# Side-chain changes in a minibinder designed against a Streptomyces monooxygenase

The target is an antibiotic biosynthesis monooxygenase from Streptomyces. The site is a largely helical surface beside a beta sheet, with both hydrophobic and polar side chains.

Target sequence: MSAEQPGPTTSGPATFVNSFTLHTTPEEFEEVFARTARFLEDRPGFLGYSLVRHVDEPDRYVNIARWADPAAFRAAVTDAGFVPHAQALRAISTSSANLYVERRTVTAETR

Starting design, a 67-residue minibinder: SPEEAKERMIRILERLFSILREALRRVEARGSGGEDAREARILREMIQSVAPALAFYYFFIDELLRQ

Predicted structure:
Amino acid sequence: MSAEQPGPTTSGPATFVNSFTLHTTPEEFEEVFARTARFLEDRPGFLGYSLVRHVDEPDRYVNIARWADPAAFRAAVTDAGFVPHAQALRAISTSSANLYVERRTVTAETR
Amino acid sequence: SPEEAKERMIRILERLFSILREALRRVEARGSGGEDAREARILREMIQSVAPALAFYYFFIDELLRQ
Repeated sequence: MSAEQPGPTTSGPATFVNSFTLHTTPEEFEEVFARTARFLEDRPGFLGYSLVRHVDEPDRYVNIARWADPAAFRAAVTDAGFVPHAQALRAISTSSANLYVERRTVTAETR
Repeated sequence: SPEEAKERMIRILERLFSILREALRRVEARGSGGEDAREARILREMIQSVAPALAFYYFFIDELLRQ
């Protein structure tokens, strides 16, 4: 098995984590988010996402999205078509986002 | 403060983006004649320049501000 040489932090799969606090109902937020997600799903390098809600606080959500690399994420969010979606989410929530490079991924199998 | 400056820049850029998109919409509604086609091309280039600036303030500036 060949060892993979470490690349710069701008290469390899990336995980985008955006934590939201809602200023609207969960139902309206999920509708606006779904429209944003449909735009992003068509961008090159998009791999998938999970939108999760805090188990105890219904106004706290996190989007966990995977991209082929950080450059794919950058290209998607610098597309002019993204701006109206960003504006819509900013109108109904406050958020804090970070972009991470994947270091290790393990999927458990039932034994 | 740095946070207030960031939010002000976002508001300015979002307003500029909206103005440019409305201007483009109006030019496209007039038709595709020579001068209209040139004006539309210029507006599209301006819109394409604003979007990356917004993305920078949305997602990438905070790392710089934390230092």

Binder helix 1 lies along target A80, V83, Q87 and R90. Helix 2 follows the target from F73 to R90 and reaches target F16 in the sheet. All structures and outcomes here are computed predictions, not laboratory measurements. Below, residues belong to the binder unless marked as the target's.

(1) The first mutant changes E to I at position 14, where the glutamate rests against target Q87 and forms a salt bridge with target R90. This is predicted to impair binding severely relative to the starting design. The binder can no longer be placed reliably, which suggests that a hydrocarbon side chain is a poor substitute for an acid beside these polar residues.

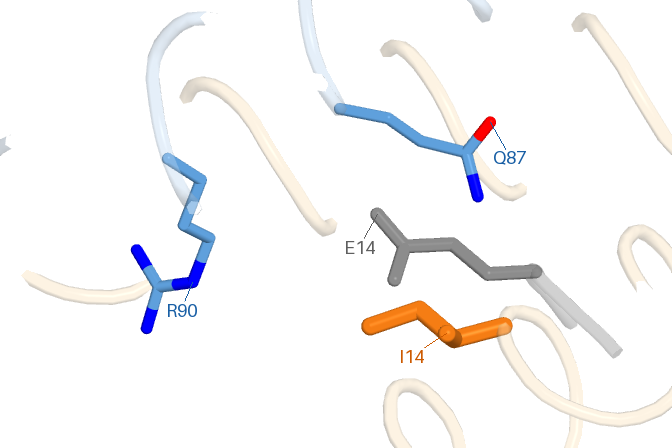
E to I at position 14 beside target Q87 and R90, with the old side chain gray, the new one orange and target residues blue. Throughout, dashed lines are the polar contacts of just the one model drawn; the description keeps to bonds found in a majority of the models.

(2) This mutant combines I to V at position 10, R to I at position 21 and Y to F at position 58. I10 contacts target R90, R21 grazes target P84, and Y58 lies against target A86 and R90. Predicted binding is greatly impaired. V10 and F58 keep the same partners and I21 has none, while F59 loses target F73 and F60 loses target V77. Trimming the side chains around the target arginine may loosen the fit, but no single change can be blamed.

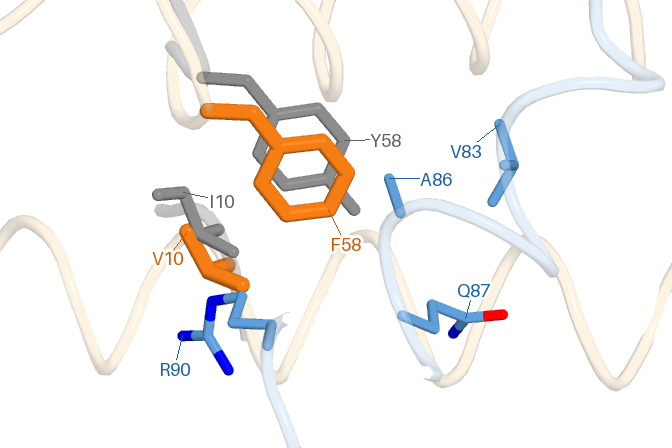
Y to F at position 58 and I to V at position 10, with target V83, A86, Q87 and R90.

(3) The changes are Q to K at position 48, A to M at position 55 and F to T at position 60. Q48 has no stable partner, A55 touches target V77 and T78, and F60 covers target F73, R74 and V77. The mutant is predicted to impair binding. The binder shifts, with M55 meeting target T78, F82, V83 and A86, while K48 and T60 make no lasting contact. The long methionine may push the helix out of position.

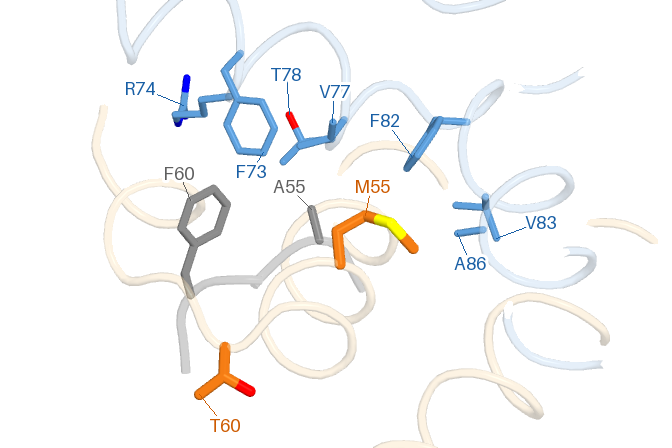
A to M at position 55 and F to T at position 60, with target F73, R74, V77, T78, F82, V83 and A86.

(4) P to E at position 52 replaces a proline that sits against target T78. The change is predicted to improve binding, and this mutant becomes the best design so far. E52 keeps the contact, and Q48 gains hydrogen bonds to the backbone of target T78 and A80. Proline cannot donate a helical backbone hydrogen bond, so removing it probably lets helix 2 settle more favorably.

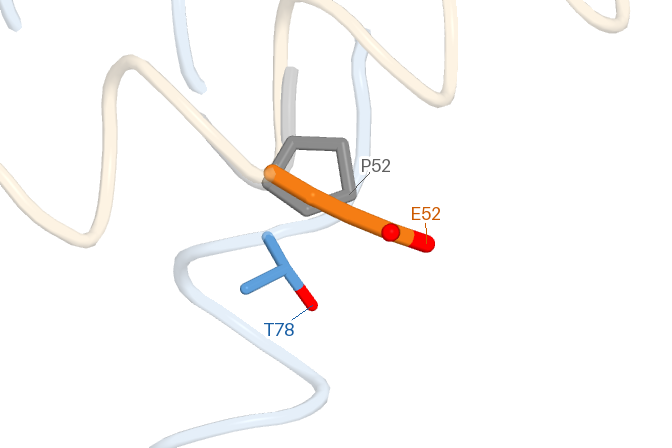
P to E at position 52, with target T78.

(5) With E52 carried forward, A to T at position 55 alters the residue facing target V77 and T78. Binding is predicted to be impaired. T55 keeps both contacts and adds a hydrogen bond to the backbone of target V77, but F60 loses its contact with that valine. The bond apparently does not repay the cost of a branched side chain that is bulkier and less suited to a helix.

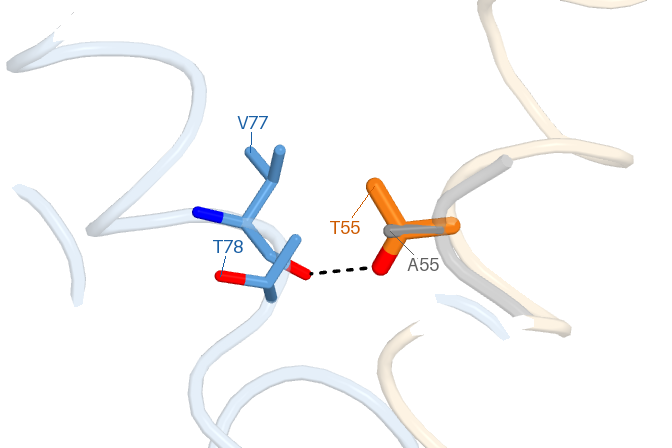
A to T at position 55, with target V77 and T78.

(6) I to W at position 10 enlarges a side chain that contacts target R90. Predicted binding is essentially unchanged, and I10 stays. W10 reaches target Q87 as well as R90, and E14 gains a hydrogen bond to that glutamine. However, Q48, F59 and F60 lose contact with target A80, F73 and V77, respectively, so gains on one helix may be offset on the other.

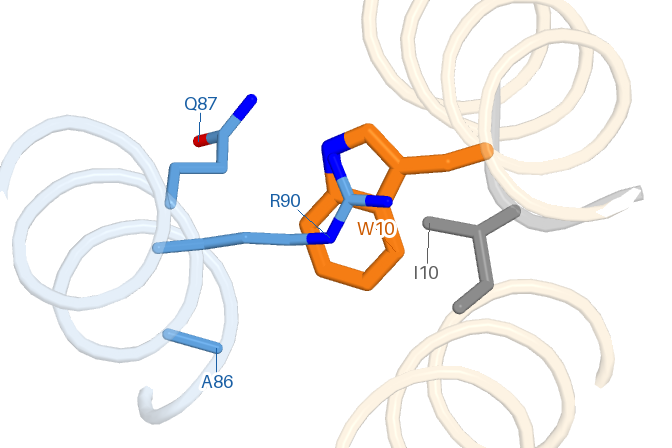
I to W at position 10, with target A86, Q87 and R90.

(7) This mutant carries L to R at position 16, S to N at position 18 and I to R at position 42. None of the old residues touches the target consistently. The combination is predicted to improve binding, and all three changes enter the best design so far. N18 hydrogen-bonds to target Q87, F17 extends to target P84, and the salt bridge from E14 to target R90, seen in the starting design, reappears. Asparagine's longer reach may explain the gain, although the arginines, which find no target partner, could help by making the binder's surface more polar.

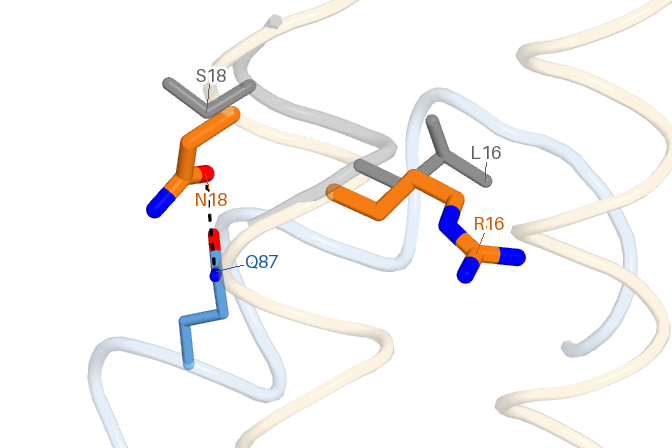
S to N at position 18 and L to R at position 16, with target Q87.

(8) Helix 1 receives E to D at position 7, F to L at position 17 and N to V at position 18. E7 pairs with target R90, F17 covers target A80, V83 and P84, and N18 bonds to target Q87. These changes are predicted to impair binding sharply. D7 keeps its salt bridge, but L17 reaches only target V83, V18 has no partner, and E14 loses its salt bridge. Reduced hydrophobic coverage and lost polar bonds probably both contribute.

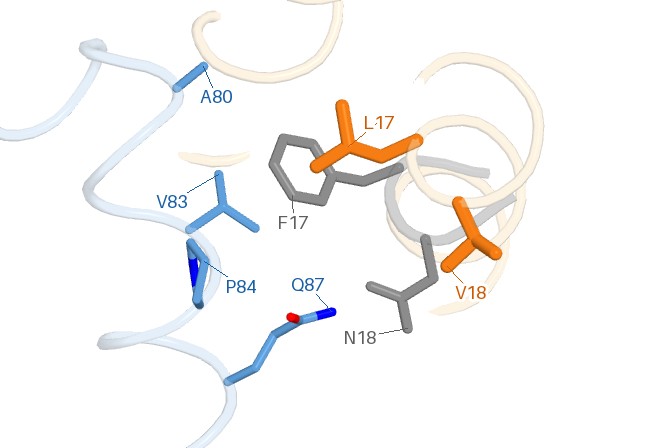
F to L at position 17 and N to V at position 18, with target A80, V83, P84 and Q87.

(9) Y to D at position 58 puts an acid in place of the ring lying on target A86 and R90. A large impairment of binding is predicted. D58 forms a salt bridge with target R90, but E7 loses its own, and N18 loses its bond to target Q87. With acids already nearby, the arginine seems better served here by a ring against its side chain than by another charge.

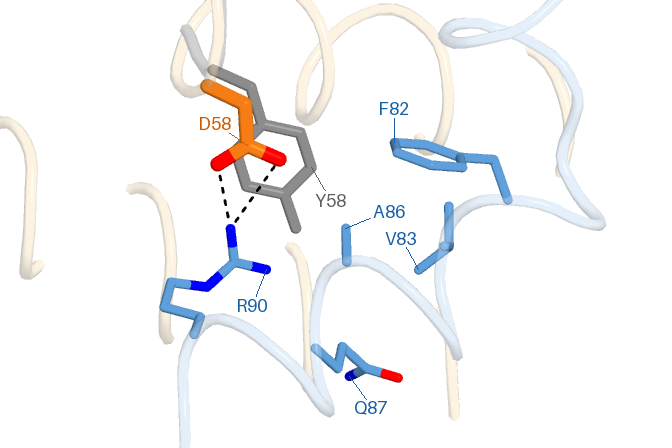
Y to D at position 58, with target F82, V83, A86, Q87 and R90.

(10) The changes are E to N at position 14, L to V at position 54 and F to L at position 59. E14 engages target Q87 and R90, L54 touches target V83, and F59 sits among target F16, F73, V77, F82 and A97. Modelled binding is heavily impaired. N14 hydrogen-bonds to target Q87 but has no salt bridge, V54 falls out of contact, and L59 retains only target F16 and V77. The lost charge and the smaller hydrophobic side chains are both plausible causes.

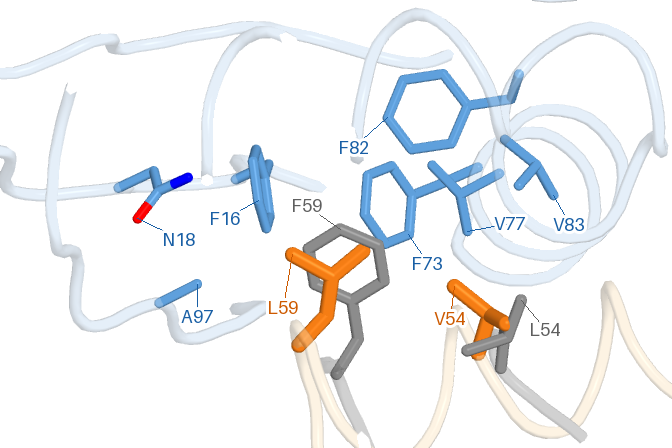
F to L at position 59 and L to V at position 54, with target residues including F16, F73, V77, F82, V83 and A97.

(11) This mutant joins F to Q at position 17, E to A at position 52 and A to S at position 55. F17 lies over target A80, V83 and P84, E52 meets target T78, and A55 meets target V77 and T78. The set is predicted to impair binding. Q17 and A52 only brush the target, while S55 contacts target V77 and hydrogen-bonds to target T78. Glutamine probably covers the nonpolar patch poorly, though its effect is not isolated.

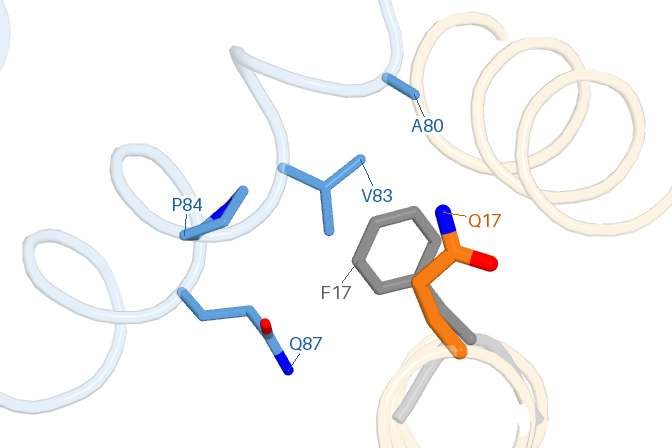
F to Q at position 17, with target A80, V83, P84 and Q87.

(12) E to Y at position 14 accompanies Q to F at position 48 and F to Q at position 60. Beforehand, E14 engages target Q87 and R90, Q48 bonds to the backbone of target T78, and F60 covers target F73, R74 and V77. The mutant is predicted to impair binding greatly. Y14 lies against target V83 and Q87, F48 skims target T78, and Q60 is disengaged. The binder moves, bringing E52, I61 and L64 to target R74, N98 and L99, respectively. These new contacts apparently cannot replace the original polar bonds and packing.

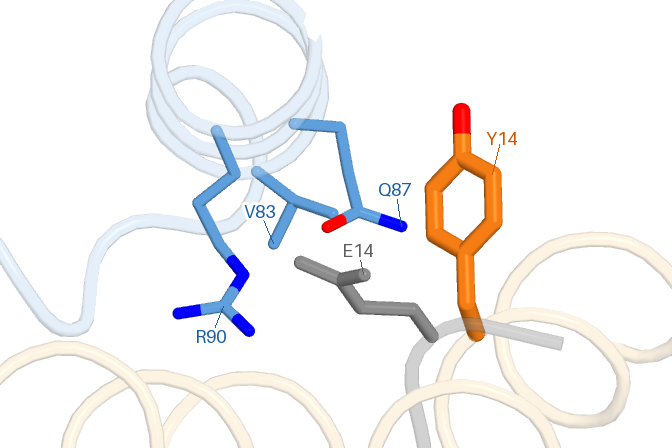
E to Y at position 14, with target V83, Q87 and R90.

(13) E to N at position 14 now comes with E to W at position 52 and F to M at position 59. E14 meets target Q87 and R90, E52 touches target T78, and F59 occupies the hydrophobic pocket around target F16. Predicted binding is severely impaired. N14 bonds to target Q87 without a salt bridge, W52 stays on target T78, and M59 misses target F73 and A97. As in mutant 10, the missing charge and the missing ring are likely causes that cannot be separated.

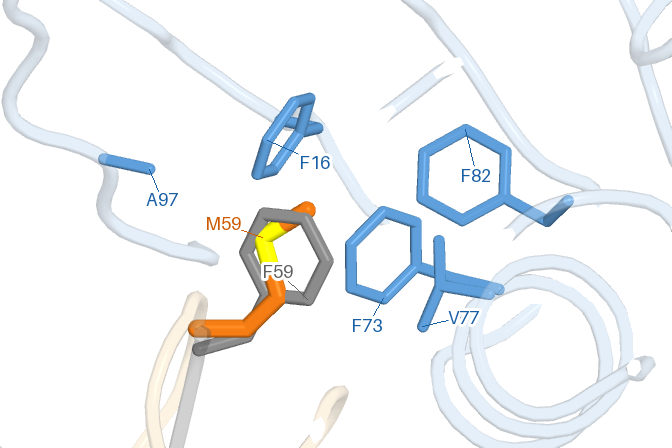
F to M at position 59, with target F16, F73, V77, F82 and A97.

(14) The changes are R to Q at position 21, E to N at position 52 and R to F at position 66. E52 contacts target T78, while R21 and R66 graze target P84 and N98, respectively. Binding is predicted to stay about the same, and the changes are not kept. N52 touches target T78 lightly, and Q21 and F66 have no stable partners. This supports the idea that mutant 4 benefits more from losing proline than from gaining a charge.

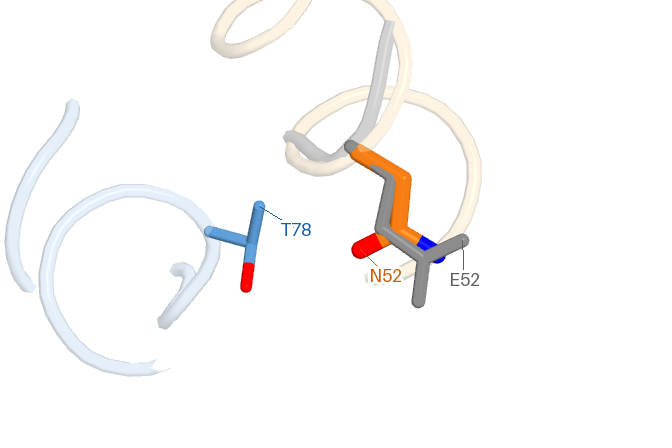
E to N at position 52, with target T78.

(15) F to Y at position 60 adds a hydroxyl to the ring on target F73, R74 and V77. The predicted effect on binding is negligible, and F60 is retained. Y60 makes only faint contact with target F73 and R74, so close packing here appears not to be essential, at least while a similar ring remains.

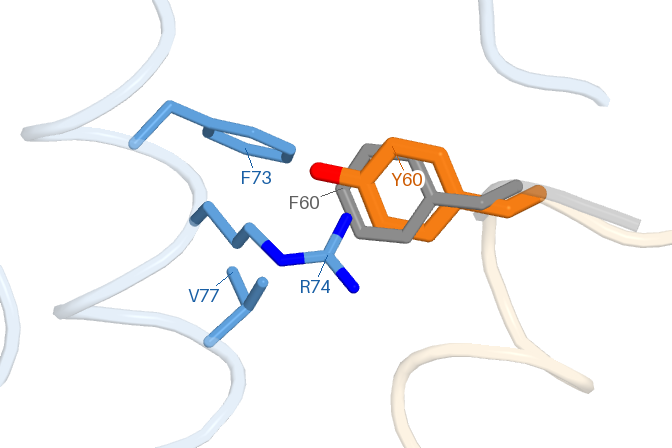
F to Y at position 60, with target F73, R74 and V77.

(16) Helix 2 receives L to P at position 54, F to Y at position 59 and F to Q at position 60. L54 contacts target V83, F59 fills the hydrophobic pocket, and F60 covers target F73, R74 and V77. Together they are predicted to impair binding drastically. No dependable placement of the binder emerges. Proline may distort the helix, and the new polar groups may suit the hydrophobic surface poorly.

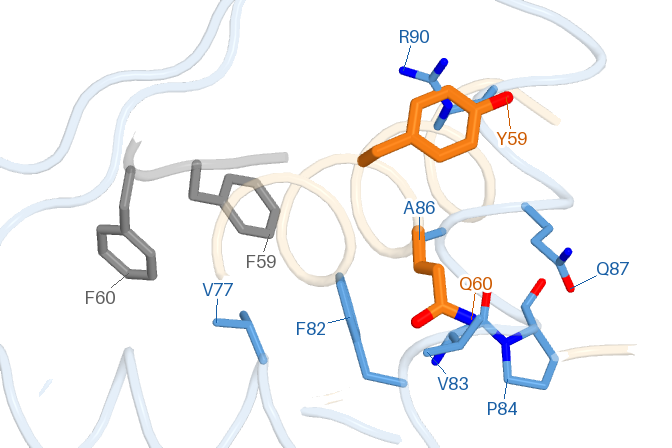
F to Y at position 59 and F to Q at position 60, overlaid on the earlier design's pose, with target V77, F82, V83, P84, A86, Q87 and R90.

(17) This mutant combines E to D at position 52, A to L at position 55 and R to Y at position 66. E52 touches target T78, A55 faces target V77 and T78, and R66 brushes target N98. Computed binding is strongly impaired. The binder's position is too uncertain to assign contacts. Crowding by leucine is a reasonable suspect, since positions 52 and 66 tolerate other changes, although aspartate also favors helices less than glutamate does.

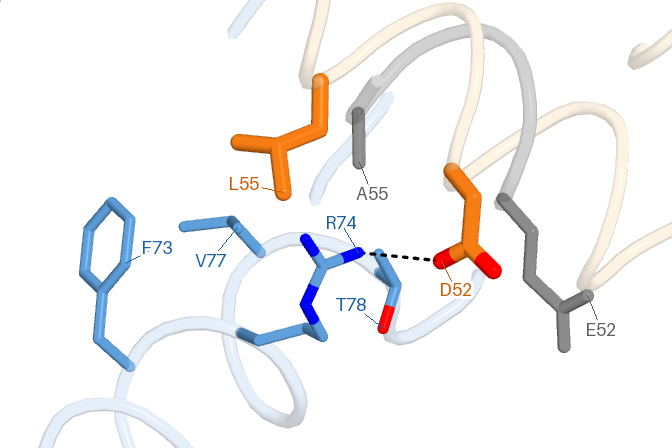
A to L at position 55 and E to D at position 52, with target F73, R74, V77 and T78.

(18) The changes are F to S at position 59, F to W at position 60 and R to F at position 66. F59 occupies the pocket, F60 rests on target F73, R74 and V77, and R66 grazes target N98. The mutant is predicted to impair binding by a wide margin. S59 and F66 make no lasting contact, and the binder shifts, with W60 on target V77, F82 and A86. I10 and E14 lose their links to target R90, and N18 its bond to target Q87. Tryptophan may be moving toward the vacated pocket and pulling helix 1 out of register.

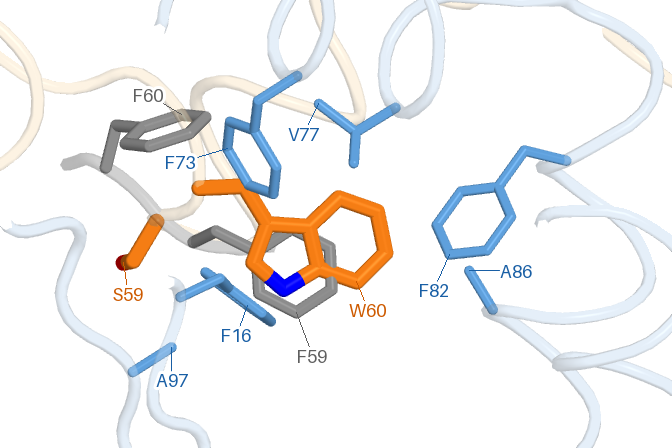
F to W at position 60 and F to S at position 59, with the old binder overlaid on the new pose beside target F16, F73, V77, F82, A86 and A97.

The best design overall is mutant 7, which carries L to R at position 16, S to N at position 18, I to R at position 42 and P to E at position 52. It is predicted to improve binding greatly over the starting design, and its interface is modelled with confidence.

Final sequence: SPEEAKERMIRILERRFNILREALRRVEARGSGGEDAREARRLREMIQSVAEALAFYYFFIDELLRQ

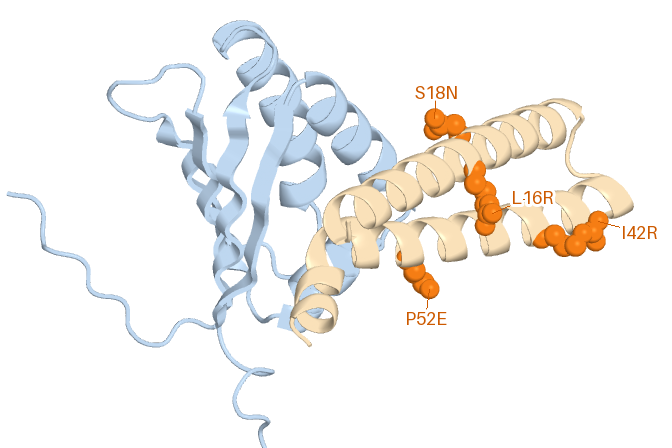
The final complex, with the target pale blue, the binder pale orange and the side chains that differ from the start as orange spheres.

Against this target, the predictions favor aromatic packing bordered by polar bonds. F59 fills the pocket of target F16, F73, V77, F82 and A97, F17 covers target A80, V83 and P84, and L54 adds contact with target V83, although the evidence for these three comes from combined changes. Tyrosine is favored at position 58, against target A86 and R90, and position 60 accepts phenylalanine or tyrosine. At the polar edge, the favored arrangement has acids at positions 7 and 14 paired with target R90, isoleucine or tryptophan at position 10, N18 bonded to target Q87, and Q48 bonded to the backbone of target T78.

The predictions disfavor proline at position 52, side chains larger than alanine at position 55, loss of the acid at position 14, and replacement of the rings at positions 17, 58 and 59 with smaller residues. They also argue against adding a hydrogen bond or salt bridge at the expense of existing packing.